# Reshaping an antibody against a Microbacteriaceae endonuclease domain

The starting design is an antibody Fv modelled against an endonuclease domain-containing protein from Microbacteriaceae.

Target: MVRFRLRRLGIGVRCQVTIGGVGRVDFVIGDCLILEADGGTHDGDGRHRDRVRDATAMALGFVTLRFDTAQILHDWPLVEAAVLAALDRGLHLSV

Starting design: VH: EVKLEESGGGLVQPGGSMKLSCVASGFSFSYRNFNWVRQSPEKGLEWVAEILGNIGEVGTHYAESVKGRFTISRDDSKSSVYLQMNNLRPEDTGIYYCTRRSYDNLGYWGQGTLVTVSA VL: DIVLTQSPASLAVSLGQRATISCRASESVSYEGESFMNWFQQKPGQPPKLLIYSASKLQSGVPARFSGSGSGTDFSLNIHPMEEDDIAMYFCQQSADRPYTFGGGTKLEIK

Structure prediction before any mutation:
Amino acid sequence: MVRFRLRRLGIGVRCQVTIGGVGRVDFVIGDCLILEADGGTHDGDGRHRDRVRDATAMALGFVTLRFDTAQILHDWPLVEAAVLAALDRGLHLSV
Amino acid sequence: EVKLEESGGGLVQPGGSMKLSCVASGFSFSYRNFNWVRQSPEKGLEWVAEILGNIGEVGTHYAESVKGRFTISRDDSKSSVYLQMNNLRPEDTGIYYCTRRSYDNLGYWGQGTLVTVSA
Amino acid sequence: DIVLTQSPASLAVSLGQRATISCRASESVSYEGESFMNWFQQKPGQPPKLLIYSASKLQSGVPARFSGSGSGTDFSLNIHPMEEDDIAMYFCQQSADRPYTFGGGTKLEIK
């Protein structure tokens, strides 16, 4: 769903990308904008692991937008607005 | 407030050319997608062309009836979308709307500009 | 091309009553659990105004008396209660596949 919706906007994404030091992320736009789509409810350990991954990715020059399934399914306009705002700020472009 | 303001319509003879303009304001223009849609009594509402904000995807699409005759373009520095129309036919007559994609739909529309193609 | 057939072509409804407009697509406009069917209102001298997107989702600023339903090929727009401000033309539109197409329209009037 995420890739399909973004492609309809002219936004190409790479899926299931392995980033050294971070692991596998759901989507990358441009050079360094990560999108993560979290399925289900996370427990405390899962949320901690996500925060560690996001901080690690940031240190490596990536920016992460993280959404849960409810946002993707029921509030896509918010997801799209966040992605477009990141693009407007150039967060998908490497230095 | 999102605004789309079309201009450039008028009367033209068959075989003639015309260029429509759409000036956008109230939002960041880059990476947004735009369409031209026309309306006539005979054919109703008819999608004409699309231009994407492009990151890695094909940037323009056309209705079959206008391919090779119409060219959609954009100038991000002027926040403007254009429709160059060549070899105009009487069936191209109608009100031409500039629309901006909101979500997966045509959520924002201009007031339209009338194009009349007749001898 | 995906052909959209609206019915009825004209509808008269008493104030406060329910208006129902149908749209049938020649092919499914649903993909991965999402229906790419939209509804527009158009008053004389004005551009179309988006009411409903994704078959059932209400556009910002549109009154809650408008609702949409359906999936696959069969869709409906519902207006309840009918108000004088709702006198207009109504169009369905699919964005599932290019070329994007519109229904022929339904004229809604007060009975």
């Amino acid at each position: 769903m995420v890739r399909f919706r973004l492609r309809r906007l002219g936004i190409g994404v790479r899926c299931q990308v392995t980033i050294g030091g971070v692991g596998r992320v759901d989507f990358v736009i441009g050079d360094c904008l990560i999108l993560e789509a979290d399925g289900g409810t996370h427990d405390g350990d899962g949320r901690h692991r996500d925060r560690v991954r996001d901080a690690t990715a940031m240190a490596l020059g990536f920016v992460t937008l993280r959404f849960d399934t409810a946002q993707i399914l029921h509030d896509w306009p918010l997801v799209e607005a966040a992605v477009l705002a990141a693009l407007d700020r150039g967060l998908h472009l490497s230095v | 407030e999102v605004k789309l303001e079309e201009s450039g319509g008028g009367l033209v003879q068959p075989g003639g050319s015309m260029k429509l303009s759409c000036v956008a304001s109230g939002f960041s223009f880059s990476y947004r997608n735009f369409n031209w849609v026309r309306q006539s009594p005979e054919k109703g509402l008819e999608w004409v062309a699309e231009i994407l904000g492009n990151i890695g995807e094909v940037g323009t699409h056309y209705a079959e009836s206008v391919k090779g005759r119409f060219t959609i373009s954009r100038d991000d520095s002027k926040s403007s979308v254009y429709l160059q129309m060549n070899n105009l036919r009487p069936e191209d007559t109608g009100i031409y709307y500039c629309t901006r994609r909101s979500y997966d739909n045509l959520g924002y529309w201009g007031q339209g500009t009338l194009v009349t193609v007749s001898a | 091309d995906i052909v959209l057939t609206q019915s009825p072509a004209s509808l008269a409804v008493s104030l406060g009553q329910r208006a129902t407009i149908s749209c049938r697509a020649s092919e499914s406009v649903s993909y991965e659990g999402e229906s790419f069917m939209n509804w527009f209102q158009q008053k004389p001298g004005q551009p179309p105004k988006l009411l409903i997107y994704s078959a059932s989702k209400l556009q910002s600023g549109v009154p809650a008396r408008f609702s949409g339903s359906g999936s696959g090929t069969d869709f409906s727009l519902n207006i309840h209660p009918m108000e004088e401000d709702d006198i207009a033309m109504y169009f369905c539109q699919q964005s599932a596949d290019r070329p994007y197409t519109f229904g022929g329209g339904t004229k809604l009037e007060i009975k």

Its light chain rests against the target's helix carrying Phe4, Arg5 and Arg8. Its heavy chain also reaches this helix, along with the Gly10–Gly12 loop and the helical surface from Pro77 to Asp88.

All structures and binding effects here are computed, not measured. Numbering runs sequentially along each chain, and residues without a chain label belong to the target. Each variant is built on the incumbent, the best design so far.

## Heavy-chain Ser28→Gln, Asn33→Asp, Asp104→Pro; light-chain Ser95→Arg

In order, the original residues hydrogen-bond to Asp88, hold Leu9, form salt bridges with Arg5 and Arg8, and bond to Arg8 through the backbone. What follows when all four change?

Result: Predicted affinity is far lower, with no reliable pose. Removing an acid and adding an arginine near this basic helix may be costly, though no swap is isolated.

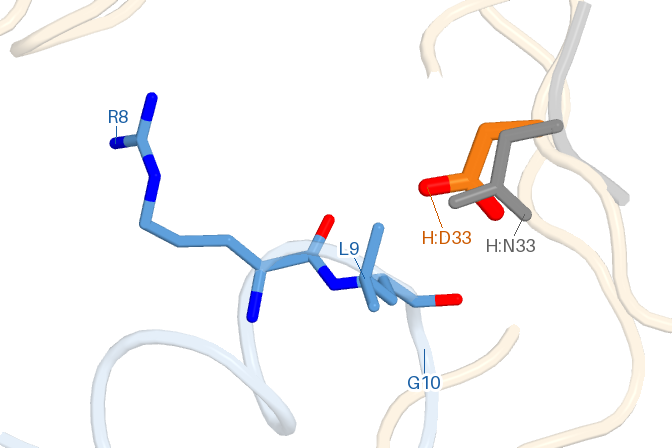
Heavy-chain Asn33→Asp, overlaid on the earlier pose near Arg8, Leu9 and Gly10, with the old side chain gray, the new orange and the target blue. Dashes in these pictures mark polar contacts in a single prediction; the text counts only contacts that most of the models share.

## Heavy-chain Gly53→Arg, Glu57→Gln; light-chain Tyr53→Asp

The glycine grazes Leu9, the glutamate pairs with Arg7 and lies against Gly10 and Gly12, and the framework tyrosine brushes Pro77. How does this variant fare?

Result: It ranks far lower and cannot be placed with confidence. Arginine may not fit where glycine sat.

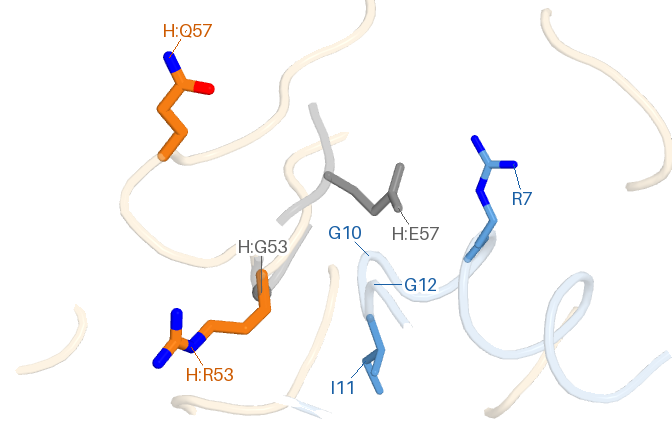
Heavy-chain Glu57→Gln and Gly53→Arg, overlaid on the earlier pose near Arg7 and Gly10–Gly12.

## Heavy-chain Asn54→Tyr, Tyr103→Asp; light-chain Ala96→Lys

The asparagine skims Gly10, the tyrosine contacts Pro77 and Glu80, and the alanine's backbone bonds to Arg8. What does moving the aromatic ring and adding charges do?

Result: The prediction is about level. The new tyrosine meets Ile11, the lysine keeps the backbone bond, and the aspartate pairs with Arg5 and Arg8. Heavy-chain Asp104 loses its Arg8 salt bridge, however, so gains and losses may cancel.

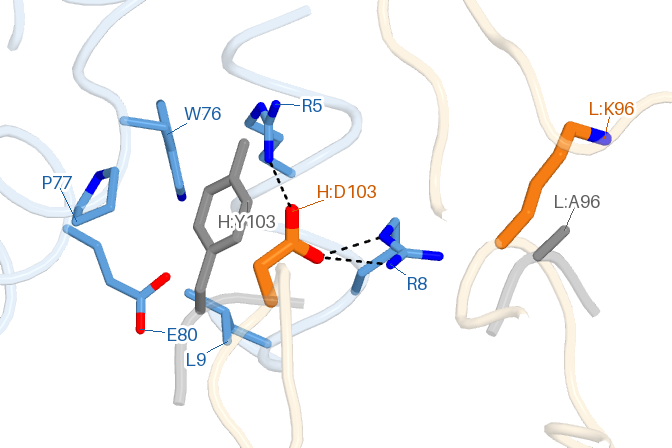
Heavy-chain Tyr103→Asp and light-chain Ala96→Lys, with Arg5, Arg8 and Glu80.

## Heavy-chain Tyr31→Trp, Asn54→Asp, Tyr103→Ser; light-chain Phe36→Leu

The tyrosines rest on Leu87 and Pro77, the asparagine skims Gly10, and the phenylalanine lies against Phe4 and Arg8. Which way does the prediction move?

Result: The modelled interface deteriorates. Tryptophan adds His92 and serine bonds to Trp76 and Glu80, but the leucine retains only Phe4. Heavy-chain Asp104 and light-chain Ala96 also release Arg8, and these losses may outweigh the gains.

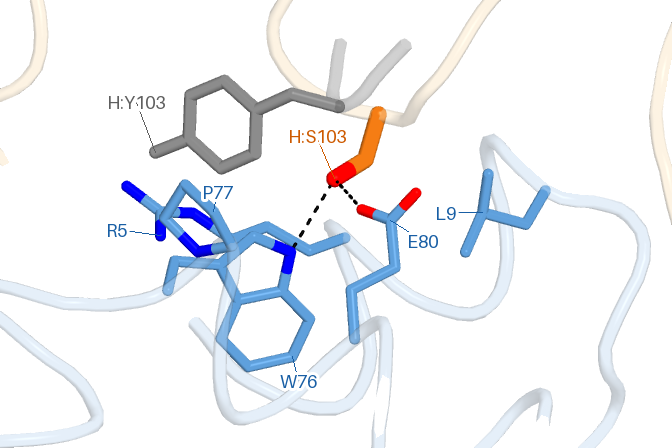
Heavy-chain Tyr103→Ser, with Trp76, Pro77 and Glu80.

## Heavy-chain Tyr31→Asp, Gly53→Phe; light-chain Phe36→His, Tyr53→Gln

The original residues meet Leu87, Leu9 (faintly), Phe4 and Arg8, and Pro77 (faintly). How do three polar replacements and a new ring compare?

Result: They come out far behind in the prediction, without a dependable pose. Lost hydrophobic packing and crowding at the former glycine are plausible causes.

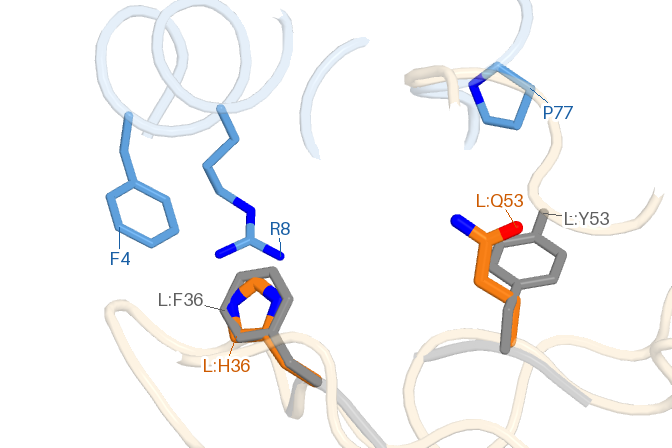
Light-chain Phe36→His and Tyr53→Gln, overlaid on the earlier pose near Phe4, Arg8 and Pro77.

## Heavy-chain Asn33→Gln, Asn54→Asp, Tyr103→Asn; light-chain Ser95→Phe

The asparagines touch Leu9 and, lightly, Gly10. The tyrosine meets Pro77 and Glu80, and the serine's backbone bonds to Arg8. What happens here?

Result: The swaps are predicted to impair binding severely, and no trustworthy pose emerges. Larger side chains beside Arg8 and Leu9 may lack room.

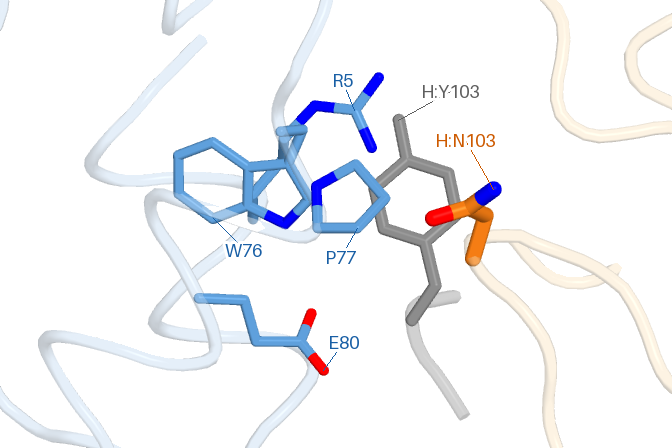
Heavy-chain Tyr103→Asn, with Arg5, Trp76, Pro77 and Glu80.

## Heavy-chain Glu57→Asp; light-chain Glu32→Tyr

The first glutamate contacts Arg7, Gly10 and Gly12, while the second hydrogen-bonds to Met1's backbone. What comes of shortening one and making the other aromatic?

Result: Predicted affinity is essentially unchanged. Aspartate keeps the Arg7 salt bridge but leaves the glycines. Tyrosine gives up the hydrogen bond and packs against Met1 and Phe4, perhaps compensating.

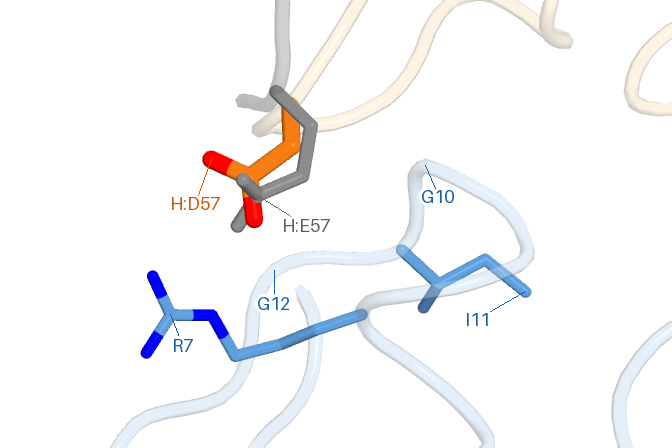
Heavy-chain Glu57→Asp, with Arg7 and Gly10–Gly12.

## Heavy-chain Tyr103→Thr; light-chain Tyr31→Trp, Lys57→Arg

The tyrosines sit on Pro77 and Phe4 respectively, and the lysine just reaches Leu73. Does the ranking shift?

Result: The variant ranks about the same. Threonine bonds to Arg8, Trp76 and Glu80, tryptophan stays on Phe4, and arginine bonds to His74's backbone. The contacts do not explain why these additions bring no gain.

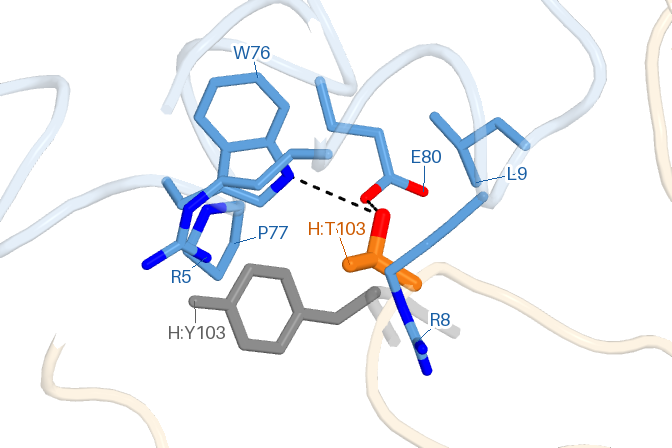
Heavy-chain Tyr103→Thr, with Arg8, Leu9, Trp76 and Glu80.

## Heavy-chain Ile55→Pro; light-chain Glu34→Leu

The isoleucine rests on Leu87 and makes backbone bonds to Gly10 and Gly12. The glutamate pairs with Arg5. How much do these contacts matter?

Result: The prediction hardly moves, so the starting design remains the incumbent. Proline, which has no backbone NH, only grazes Gly10. Leucine shifts to Met1 and light-chain Tyr53 settles onto Pro77, possibly offsetting the losses.

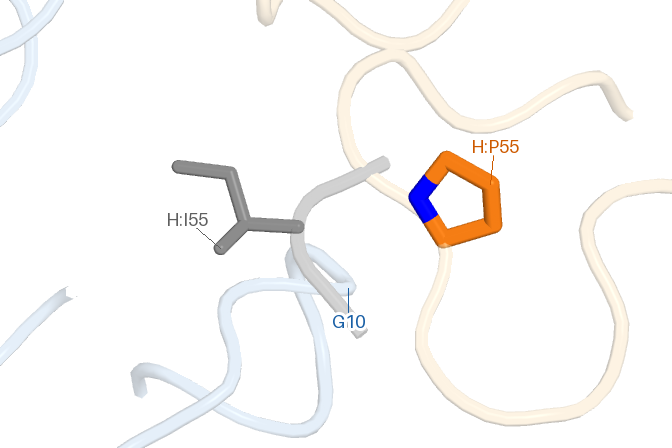
Heavy-chain Ile55→Pro near Gly10, with the old binder overlaid on the new pose.

## Heavy-chain Tyr31→Leu, Leu52→Trp

The tyrosine covers Leu87 and the leucine lies on Gly10. What if one shrinks while the other grows?

Result: Predicted affinity is much lower, and the pose is uncertain. Tryptophan may crowd the loop, or leucine may cover Leu87 poorly.

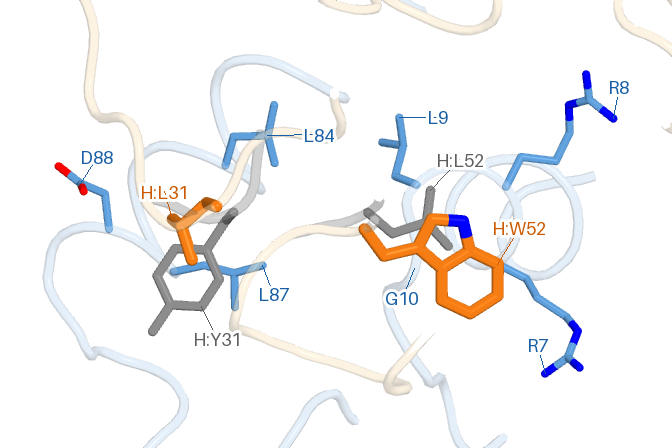
Heavy-chain Tyr31→Leu and Leu52→Trp, with Leu9, Gly10 and Leu87.

## Heavy-chain Tyr103→Ser; light-chain Tyr31→His, Glu34→Asn

The first tyrosine contacts Pro77 and Glu80, the second contacts Phe4, and the glutamate pairs with Arg5. How do three smaller side chains fare?

Result: The modelled interface improves, and this variant becomes the incumbent. Serine keeps the backbone bond to Glu80, histidine stays on Phe4, and asparagine touches Met1 and bonds to Arg5. Heavy-chain Arg101 gains a bond to Arg8's backbone, while heavy-chain Glu57 loses its contacts. The smaller residues may seat the helix better, but the same serine appeared in a losing variant, so credit belongs to the combination.

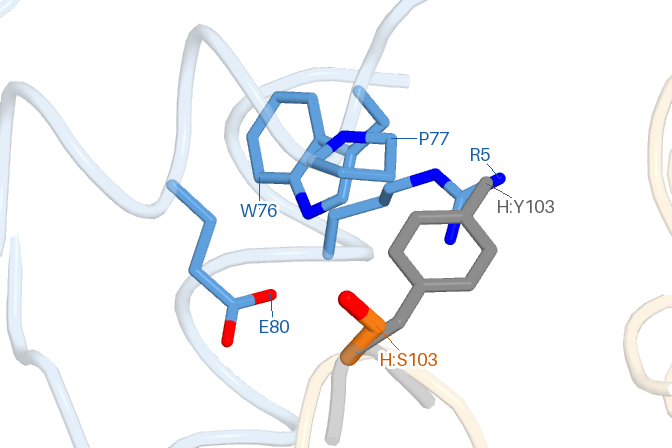
Heavy-chain Tyr103→Ser, with Arg5, Trp76, Pro77 and Glu80.

## Heavy-chain Arg101→Lys; light-chain Phe36→Val

The arginine bonds to Arg8's backbone despite their like charges, and the phenylalanine packs against Phe4. What does trimming both do?

Result: The variant ranks lower. Lysine keeps the like charge but loses the bond, and valine leaves Phe4, merely brushing Arg8. Either loss could be responsible.

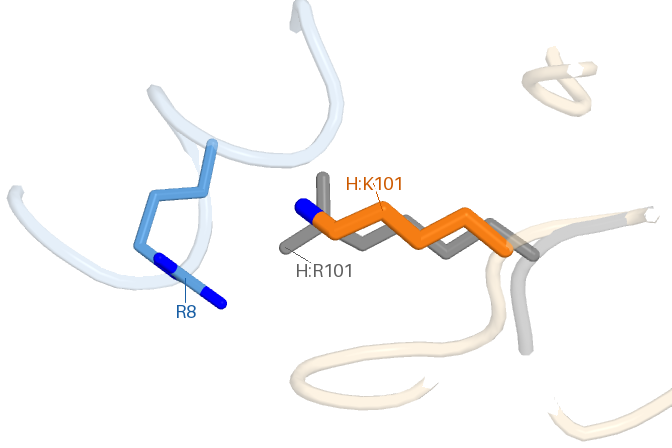
Heavy-chain Arg101→Lys, with Arg8.

## Heavy-chain Ile55→Val; light-chain Ala96→Leu

In the incumbent, the isoleucine touches Ile11, Leu87 and His92, while the alanine hardly reaches Arg8. How does redistributing hydrophobic bulk play out?

Result: The pair is predicted to improve binding and is carried forward. Valine keeps Ile11 and Leu87 and restores the backbone bonds to Gly10 and Gly12. Leucine reaches Phe4 and bonds to Arg8 through its backbone. A closer fit at both sites may explain the gain.

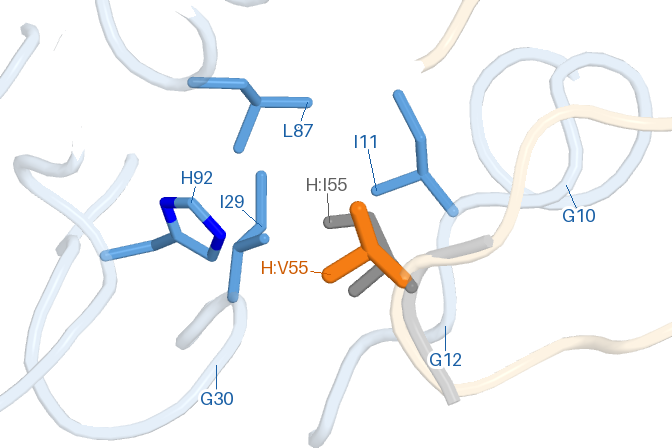
Heavy-chain Ile55→Val, with Gly10–Gly12, Leu87 and His92.

## Heavy-chain Leu52→Glu, Ser103→Asp; light-chain Glu32→Asp, Asn34→Leu

The leucine lies on Gly10, and the serine now bonds to Arg5, Arg8, Trp76 and Glu80. The glutamate holds Met1, and the asparagine bonds to Arg5. What does extra negative charge do near this basic helix?

Result: The variant comes out far behind in the prediction. Heavy-chain Asp103 pairs with Arg5, but hydrogen bonds to Arg8, Trp76 and Met1 disappear, as does the asparagine's. One salt bridge probably cannot repay those losses and the cost of burying charge against Gly10.

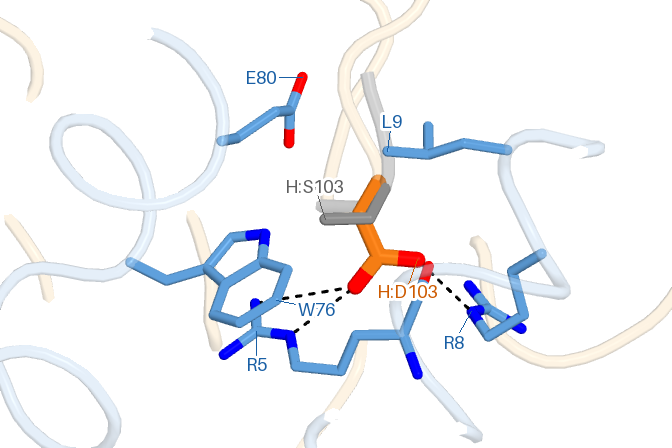
Heavy-chain Ser103→Asp, with Arg5, Arg8, Trp76 and Glu80.

## Heavy-chain Asn33→Val, Glu57→Leu, Val58→Pro; light-chain Gln59→His

The asparagine bonds to Leu9's backbone, and the glutamate again contacts Arg7, Gly10 and Gly12. The other two make no lasting contact. What comes of replacing polar contacts with hydrophobic side chains?

Result: Predicted affinity is higher, making this the incumbent. The new valine packs against Leu9. Leucine spans Arg7 and Gly10–Gly12, with a backbone bond to Gly10, and heavy-chain Gly53 gains one to Leu9. Snugger packing along the loop likely helps, though indirect effects of the proline and histidine, still out of contact, cannot be excluded.

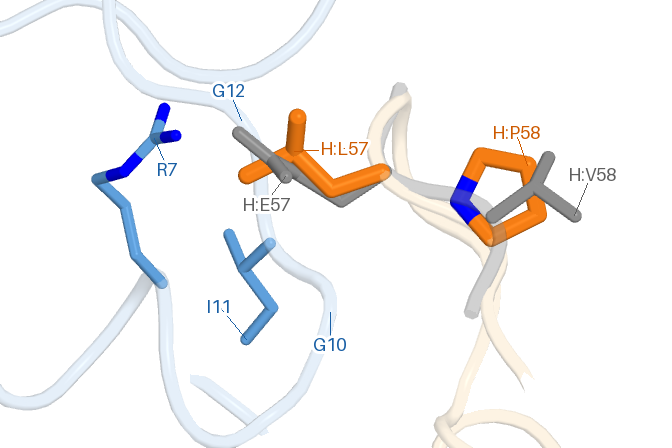
Heavy-chain Glu57→Leu and Val58→Pro, with Arg7 and Gly10–Gly12.

## What the target favors

This last variant is the overall best, ranking far above the start with a confidently predicted interface. It carries heavy-chain Val33, Val55, Leu57, Pro58 and Ser103, and light-chain His31, Asn34, His59 and Leu96.

Final design: VH: EVKLEESGGGLVQPGGSMKLSCVASGFSFSYRVFNWVRQSPEKGLEWVAEILGNVGLPGTHYAESVKGRFTISRDDSKSSVYLQMNNLRPEDTGIYYCTRRSSDNLGYWGQGTLVTVSA VL: DIVLTQSPASLAVSLGQRATISCRASESVSHEGNSFMNWFQQKPGQPPKLLIYSASKLHSGVPARFSGSGSGTDFSLNIHPMEEDDIAMYFCQQSLDRPYTFGGGTKLEIK

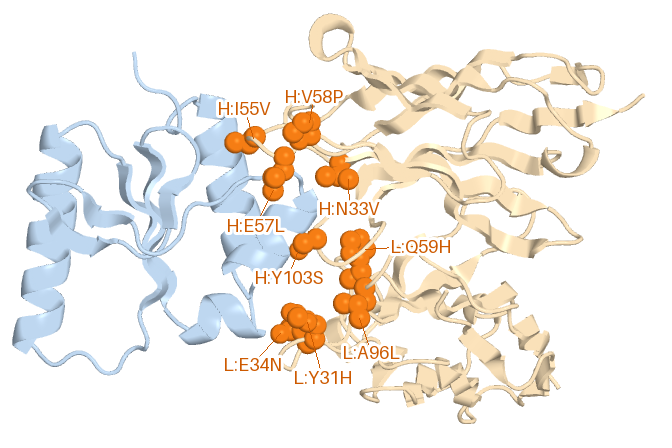
The final complex, with the target pale blue, the binder pale orange and changed side chains as orange spheres.

Along Leu9–Gly12, the predictions favor modest aliphatic side chains at heavy-chain 33, 52, 55 and 57, glycine at heavy-chain 53, and backbone hydrogen bonds. Around Arg5 and Arg8, they favor small polar residues at heavy-chain 103 and light-chain 34 and 95, supported by heavy-chain Arg101 and Asp104. Light-chain His31 and Phe36 supply rings against Phe4, while heavy-chain Tyr31 and Arg32 hold Leu87 and Asp88.

The predictions disfavor variants with bulk or charge at heavy-chain 52 and 53, large residues at light-chain 95, or replacements for heavy-chain Tyr31 or light-chain Phe36. Because swaps always came in groups, these preferences are inferences, but together they suggest that close fit matters more here than additional salt bridges.